Designing a nanobody against a PqqD family protein

The target is a PqqD family protein from Myxococcota, possibly a single domain of it.

Target sequence: MSVRVSPRVYARAFGDEIVLLDFGVGEYFGLDPIGAEIWRRLEAGETLARIADSLVERYEVTREVALGDIVALVDEMRDKGLLEGPTH

The site spans strands, helices and loops, and mixes hydrophobic side chains with charged ones, mostly acidic. The binder is a 122-residue nanobody with three variable loops, CDR1 to CDR3.

Starting sequence: QVQLVETGGGLVQAGGSLRLSCAASGNFFILPRFGWYRQAPGKQRELVAAIRLRGLTGYADSVQGRFTISRDNAKNAVYLQMNSLTPEDTAVYFCNASVSHLYWMPDDGEYWGQGTQVTVSS

The predicted pose of the binder on its target:
Amino acid sequence: MSVRVSPRVYARAFGDEIVLLDFGVGEYFGLDPIGAEIWRRLEAGETLARIADSLVERYEVTREVALGDIVALVDEMRDKGLLEGPTH
Amino acid sequence: QVQLVETGGGLVQAGGSLRLSCAASGNFFILPRFGWYRQAPGKQRELVAAIRLRGLTGYADSVQGRFTISRDNAKNAVYLQMNSLTPEDTAVYFCNASVSHLYWMPDDGEYWGQGTQVTVSS
């Protein structure tokens, strides 16, 4: 099941990184270049599995490594209220 | 509390290579994220490369294809292999580690090394 970006969260590019602004709680967060790529694909509606497949095509990484790191990042994003939708 | 120590900096001619190392101590768990940042004289500190818990990496455009970040979880260490160096790579390089998968948060624990100088002569 896919997750969705919270409608109160806005992203602004800073070079190869992005800053996420959460207007609901008045907080902001940073993402390095690969985190920014993951966020952009989540905004586009891609599933975690598809994001992992895309990263494997672009980088020297196994699917298991990519998916594991994506899940860990997404779990923290959900804990901070940046994403909506069911998982566990 | 985590302490980070960088090694491997120095003087190298353009076109050369260096390998930076950073060892983390004072923690018993594998850190979710390491990064390398650099700061040239008169410039703001910039991200060079980051690596996540399981090995997924990201790079600044200026170093893509020339630098490789890696980690050794058993040693709680992170490395930066720098190839095809140019004078524009001259900077102090800082190791960074976070207890969070997001690299900046209001209550996030983030740790920095003291930096190691890299100087690339033409």

Residues are numbered sequentially along each chain, not by an antibody scheme. Every structure and outcome here is computed, not measured. Each variant is built on and compared with the template, the best design so far, and every change is in the binder.

Q: What do P32K in CDR1 and M105F in CDR3 do to the starting design?

A: The variant underperforms in silico. Pro32 has no lasting contact with the target, while Met105 lies against target Phe29 and Lys80. The model cannot place the variant reliably, so the contacts do not show which change is responsible.

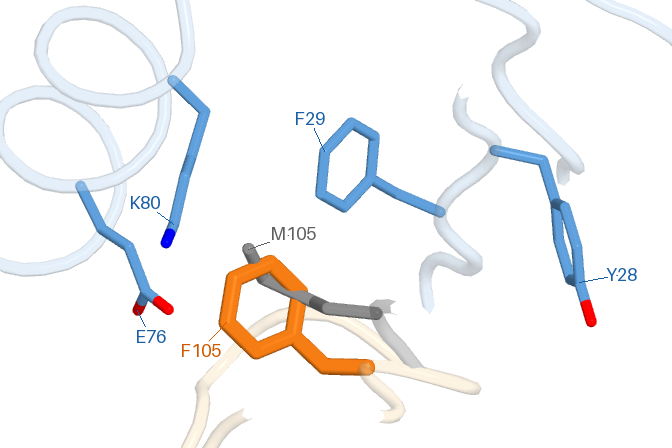
M105F near target Tyr28, Phe29, Glu76 and Lys80, with the old side chain gray, the new one orange and target residues blue. Only one of the repeated predictions is pictured each time, with dashes for its possible hydrogen bonds; the text follows the consensus of the predictions, so the two can differ.

Q: How does L56M in CDR2 fare with Y103V and D107G in CDR3?

A: By the model, this variant is less likely to bind, and its placement is uncertain. In the template, Leu56 rests on target Ile34, Leu55 and Asp69, Tyr103 hydrogen-bonds to target Glu17 and pairs backbones with Gly30, and Asp107 only grazes target Lys80. Valine cannot make tyrosine's side-chain hydrogen bond, but no change is tested alone.

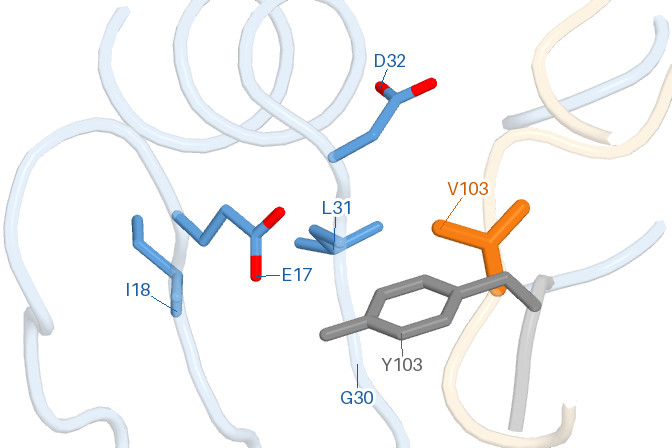
Y103V beside target Glu17, Gly30, Leu31 and Asp32.

Q: What about H101E and Y103L, both in CDR3?

A: The pair outperforms the start in silico and becomes the template. Glu101 keeps histidine's packing on target Ala72 and Leu73 and its backbone hydrogen bond to Glu76, which it now also packs against. Leu103 gives up target Glu17 but retains the backbone pairing with Gly30, so the tyrosine appears dispensable. Elsewhere, binder Arg54 gains a salt bridge to target Asp69.

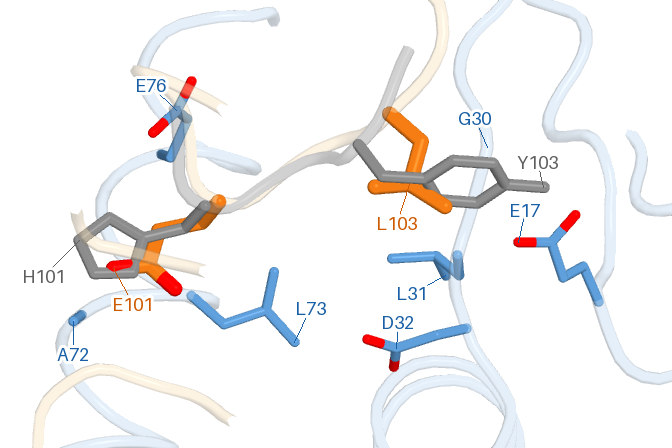
Y103L and H101E among target Glu17, Gly30, Asp32, Ala72 and Glu76.

Q: What happens with L56M and G58Y in CDR2?

A: Binding is predicted to be weaker. Tyr58 reaches target Asp16, Pro33 and Ile34, where glycine only brushes Ile34. Met56 touches target Val61 and Ala66 but loses leucine's contact with Leu55 and its backbone bond to Asp69. The binder shifts, Arg54 also loses its backbone bond to target Asp69, and Glu101 comes near that same acid. These costs may outweigh the new packing.

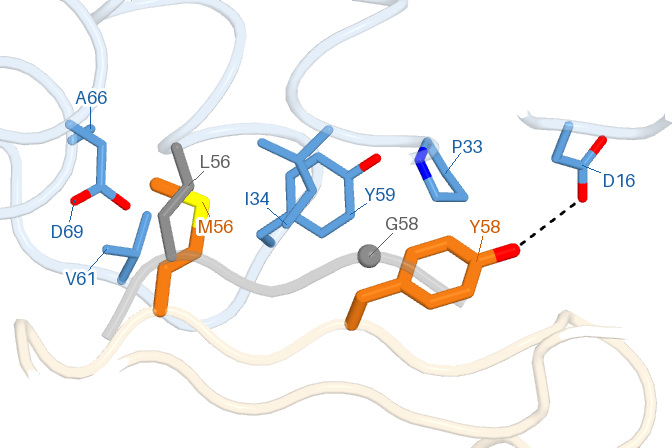
L56M and G58Y with target Asp16, Pro33, Ile34, Val61 and Asp69.

Q: How do the CDR2 neighbors L56Q and T57I perform?

A: They underperform in silico by a wide margin, leaving no dependable pose. Thr57 hardly reaches target Ile34, whereas Leu56 packs against both Ile34 and Leu55. Polar glutamine plausibly suits that hydrophobic patch poorly.

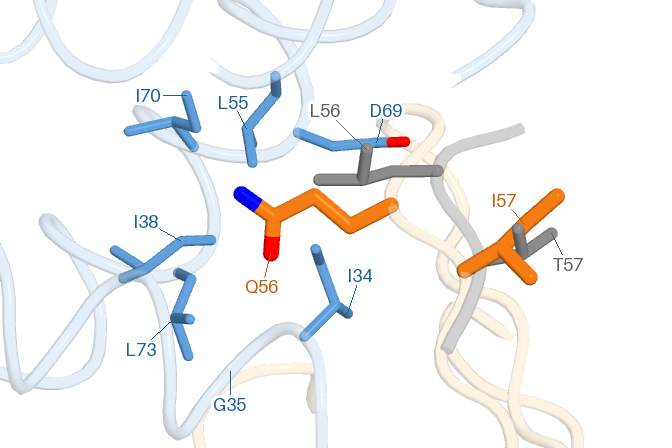
L56Q and T57I near target Ile34, Leu55 and Asp69, with the variant overlaid on the template's pose.

Q: What follows from L53V in CDR2 plus S100G, E101Y and D108Y in CDR3?

A: The model finds this variant far less likely to bind and cannot settle its position. Leu53 only skims target Asp69. The others gather around target Glu76: Ser100 and the Glu101 backbone hydrogen-bond to it, and Asp108 brings a like charge close. The effects of these changes cannot be separated.

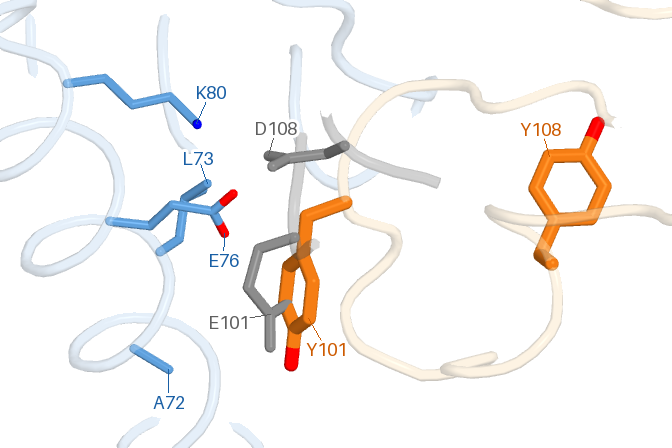
E101Y and D108Y near target Ala72, Leu73, Glu76 and Lys80.

Q: And S100D with L102I in CDR3?

A: Predicted binding is much weaker, with no reliable pose. Aspartate replaces the serine that hydrogen-bonds to target Glu76, and may repel that acid. Leu102 packs on target Phe29, Leu31 and Glu76, where isoleucine, which branches closer to the backbone, may fit differently.

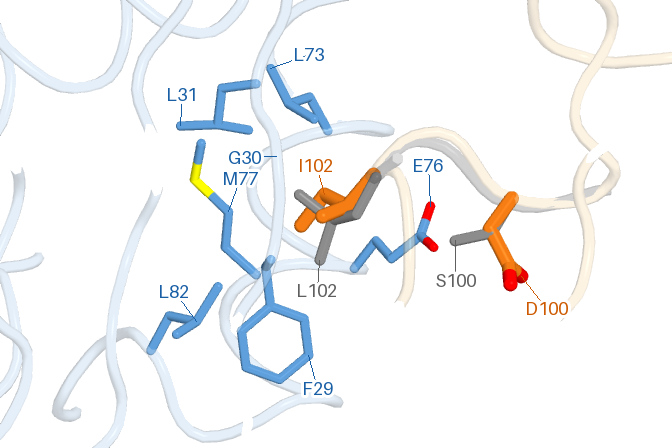
L102I and S100D beside target Phe29, Leu31, Glu76 and Met77.

Q: What is the effect of R52L and G58Q in CDR2?

A: The variant underperforms heavily in silico, and the model finds no convincing placement. Gly58 has little contact to lose, but Arg52 forms a salt bridge with target Asp32 and lies against Asp69 and Leu73. Removing a positive charge from between these acids is a likely cause.

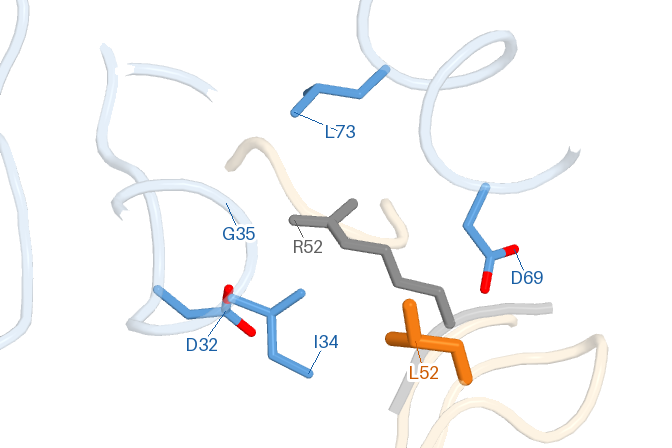
R52L near target Asp32, Ile34, Asp69 and Leu73.

Q: Suppose CDR3 takes L102K, L103Q, W104M and M105Y together?

A: Binding becomes far less likely, by the model, and the pose is unresolved. In the template this stretch covers the target's strands: Leu102 on Phe29 and Leu31, Leu103 on Gly30, Trp104 on Phe14, Val19 and Tyr28, and Met105 on Phe29. Adding charge and polarity probably disrupts this largely hydrophobic packing.

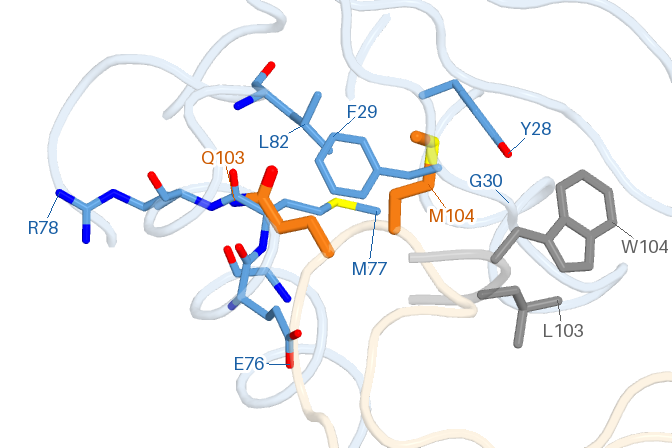
W104M and L103Q near target Tyr28, Phe29, Gly30 and Met77, with the variant overlaid on the template's pose.

Q: How about R33Q in CDR1, T57G in CDR2, and E101Y and L103M in CDR3?

A: This set is predicted to bind much more weakly and yields no trustworthy pose. Thr57 is peripheral, while Glu101 and Leu103 bond to the target through backbone atoms that their replacements also have. Arg33, however, forms a salt bridge with target Asp32 that neutral glutamine cannot make, so it is a reasonable suspect.

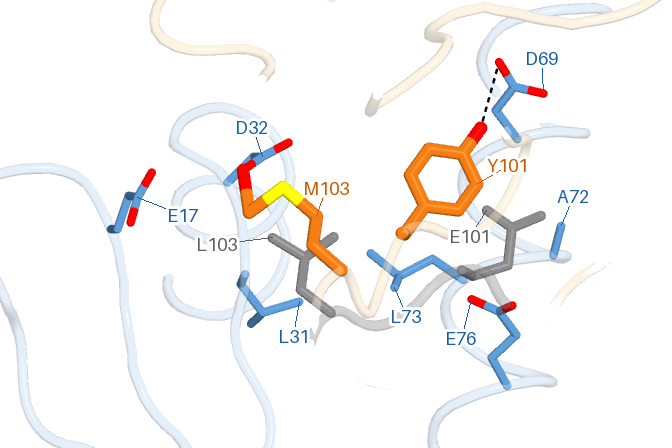
L103M and E101Y with target Glu17, Leu31, Asp32, Ala72 and Glu76.

Q: What comes of pairing G58Y in CDR2 with M105F in CDR3?

A: The variant outperforms the template in silico and replaces it. Tyr58 lays a ring against target Pro33 and Ile34, a surface glycine leaves mostly uncovered. Phe105 takes over methionine's packing on target Phe29 and Lys80. The larger surfaces may offset a lost hydrogen bond between binder Tyr37 and target Glu17. Both changes appear earlier in weaker variants, so their company matters.

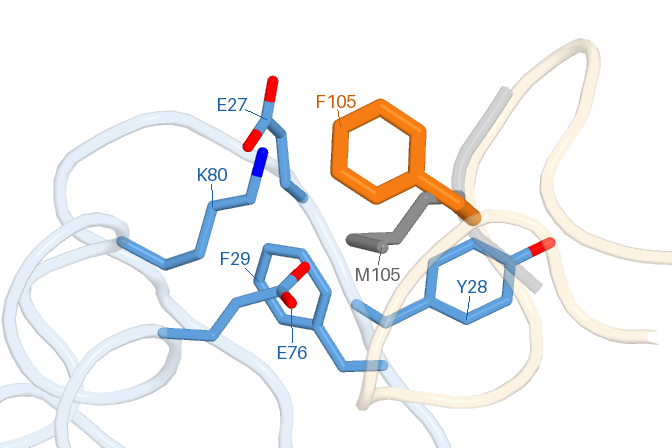
M105F beside target Tyr28, Phe29 and Lys80.

Q: On this template, what do L56M in CDR2 and W104D in CDR3 do?

A: They make binding far less likely, by the model, and leave the pose in doubt. Leu56 sits against target Ile34, Leu55, Ala66 and Asp69. Trp104 here rests on target Val19, Phe29 and Gly30, an uncharged setting that may be costly for a small acid.

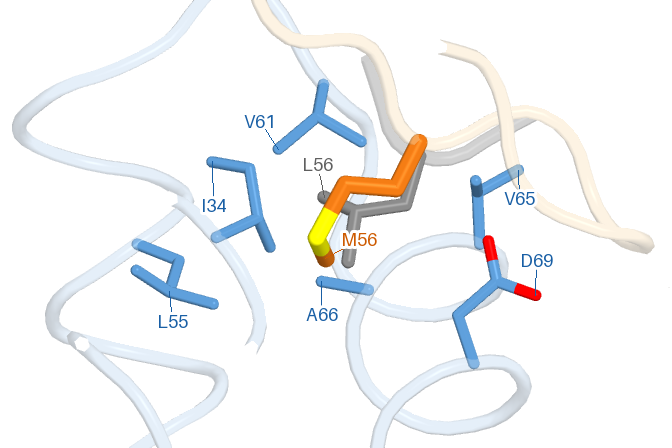
L56M among target Ile34, Leu55, Val61, Ala66 and Asp69.

Q: What if CDR2 carries R52S and L56Y?

A: The predicted affinity drops sharply. Ser52 makes no stable contact, so the arginine's salt bridge to target Asp32 disappears. Tyr56 reaches target Tyr59 and Val61 and hydrogen-bonds to Asp69, but the binder shifts, and its Arg54 and Gly55 lose their backbone bonds to that acid. The result again suggests that Arg52 is an anchor, though tyrosine's bulk may contribute.

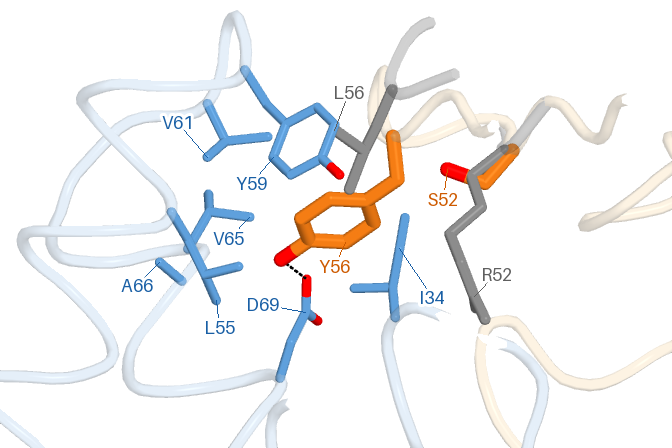
L56Y and R52S near target Ile34, Tyr59, Val61 and Asp69, with the old binder overlaid on the new pose.

Q: How does T57I in CDR2 combine with S100G and E101Y in CDR3?

A: This variant is predicted to bind more tightly and is the new template. Ile57 stays peripheral, and Gly100 gives up serine's hydrogen bond to target Glu76. Tyr101 packs on target Asp69 and Ala72 and bonds to Glu76 through the backbone, while binder Arg52 gains a salt bridge to Asp69. Removing an acid from this acidic surface may help, although all three changes also occur in much weaker variants.

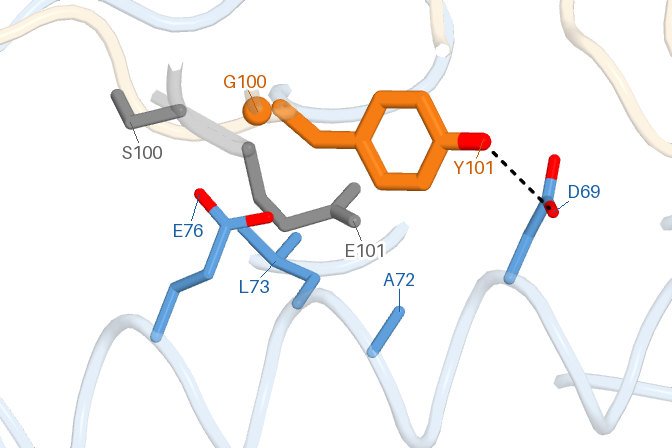
E101Y and S100G beside target Asp69, Ala72, Leu73 and Glu76.

Q: Where do L56M in CDR2 and D108N in CDR3 lead?

A: The variant performs about the same in silico, so the template stays. Met56 keeps leucine's contacts with target Ile34, Tyr59, Val61 and Asp69 and adds Leu55 and Ala66. Neither Asp108 nor Asn108 holds onto the target. Broader packing does not necessarily improve the prediction.

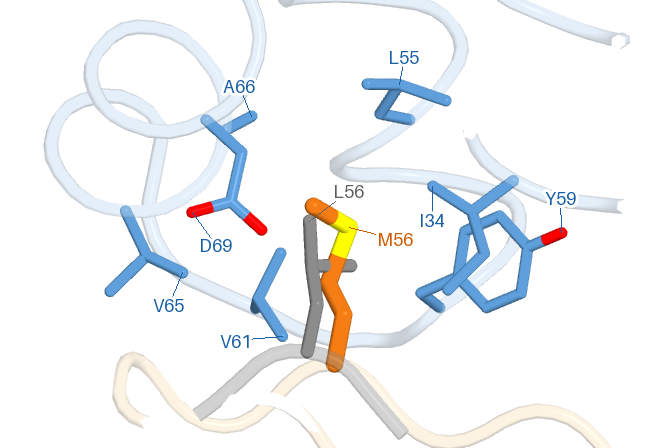
L56M with target Ile34, Leu55, Tyr59, Val61 and Ala66.

Q: What results from R54G in CDR2 with S98Q, L103V and W104D in CDR3?

A: By the model, binding is about as likely as before, and the template is kept. Gly54 loses arginine's salt bridge to target Asp69, while Asp104 forms one with Lys80, which Trp104 already touches in this template. The loss and gain may cancel. Val103 preserves the backbone pairing with target Gly30, and position 98 makes no lasting contact either way.

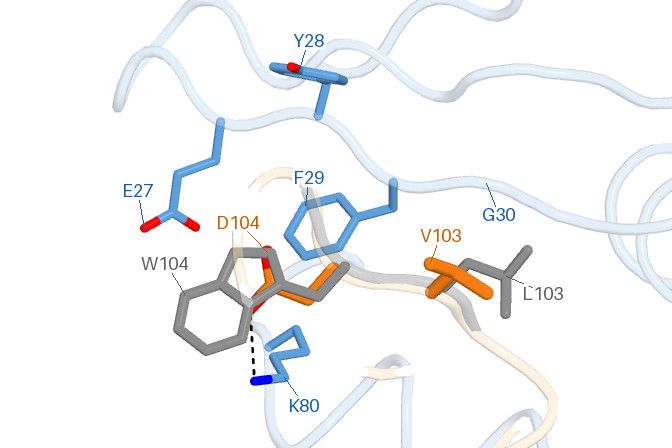
W104D and L103V near target Glu27, Phe29, Gly30 and Lys80.

Q: What do G55Y and Y58F in CDR2 bring alongside L102R in CDR3?

A: The variant strongly underperforms in silico and has no settled pose. Leu102 sits among target Phe29, Leu31, Met77 and Leu82, a hydrophobic pocket probably ill suited to arginine. Phe58 also lacks the hydroxyl with which tyrosine can bond to target Asp16, and Tyr55 adds bulk where glycine just brushes target Val61 and Val65.

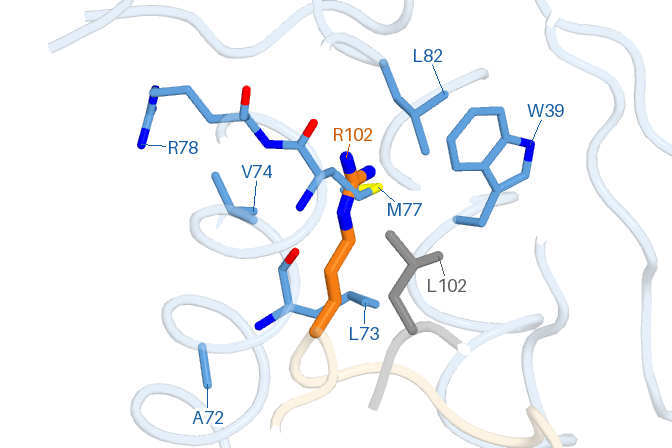
L102R near target Leu73, Met77 and Leu82, with the variant overlaid on the template's pose.

Q: How do G55P in CDR2 and L102V in CDR3 compare with the template?

A: Together they are predicted to bind far more weakly. Val102 still touches target Phe29, Leu31 and Glu76 but falls short of Met77, Lys80 and Leu82, which leucine reaches. Pro55 hardly meets the target, yet neighboring Arg54 loses its salt bridge to target Asp69. An underfilled pocket and a stiffened loop could both contribute.

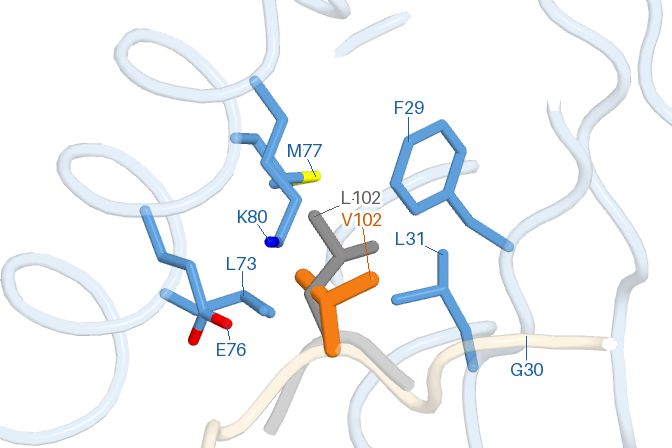
L102V among target Phe29, Leu31, Glu76, Met77 and Lys80.

Q: What about F29S in CDR1, L56M in CDR2, and L103V and W104D in CDR3?

A: The variant outperforms the template in silico, and all four changes are kept. Binder position 29 makes no lasting contact before or after. Met56 adds packing on target Leu55 and Ala66, and Val103 stays paired with Gly30. Asp104, despite lying near target Glu27, forms a salt bridge with Lys80, as binder Asp107 now does too.

Arg54 is retained this time, which may let the new bridges count as a net gain. L56M with W104D fares far worse on an earlier template, perhaps because position 104 there faces target Val19 rather than Lys80.

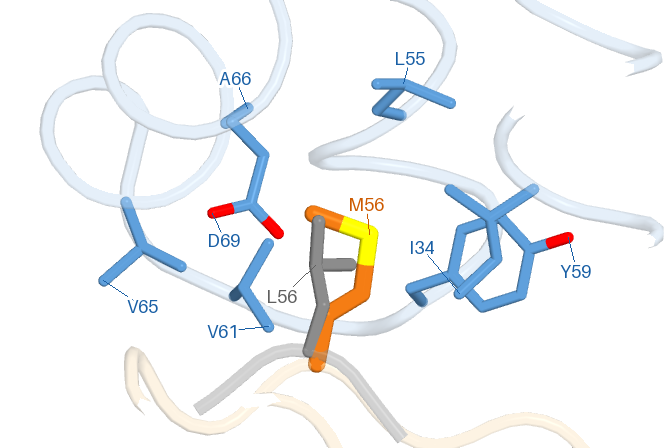
L56M against target Ile34, Leu55, Tyr59, Val61, Ala66 and Asp69.

This last variant is the overall best. It far outperforms the start in silico, and its interface is modelled with confidence. It carries F29S, L56M, T57I, G58Y, S100G, H101Y, Y103V, W104D and M105F.

Final sequence: QVQLVETGGGLVQAGGSLRLSCAASGNFSILPRFGWYRQAPGKQRELVAAIRLRGMIYYADSVQGRFTISRDNAKNAVYLQMNSLTPEDTAVYFCNASVGYLVDFPDDGEYWGQGTQVTVSS

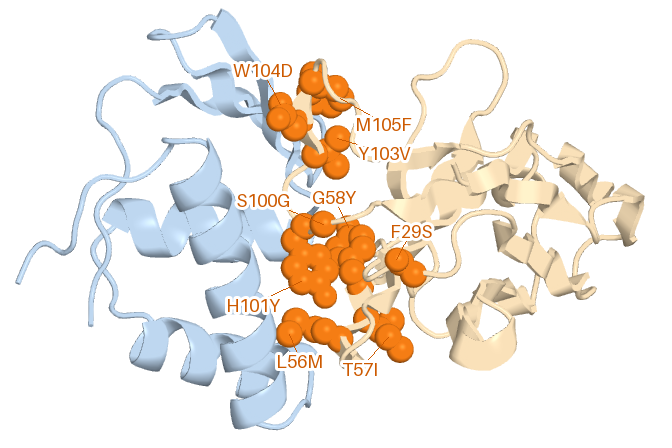
The final complex, with the target pale blue, the binder pale orange and side chains that differ from the start as orange spheres.

Since every variant combines changes, lessons about single positions remain inferences. The predictions favor positive charge facing the target's acids, with binder Arg33 and Arg52 at Asp32, and Arg52 and Arg54 at Asp69. They favor leucine or methionine at binder position 56, against the target patch of Ile34, Leu55 and Val61, and tyrosine at 58, covering target Pro33 and bonding to Asp16.

In CDR3, they favor tyrosine at 101 beside target Ala72, and leucine at 102 in the pocket of target Phe29, Leu31, Met77 and Leu82. Leucine or valine serves at 103, whose backbone pairs with target Gly30. Phe105 packs along the same target strand, and acids suit 104 and 107 when they can reach target Lys80.

The predictions argue against removing Arg33 or Arg52, since every variant that does so fares far worse, as does every variant replacing Leu102. More tentatively, they discourage glutamine at 56, tyrosine or proline in place of Gly55, and an acid at 100 next to target Glu76.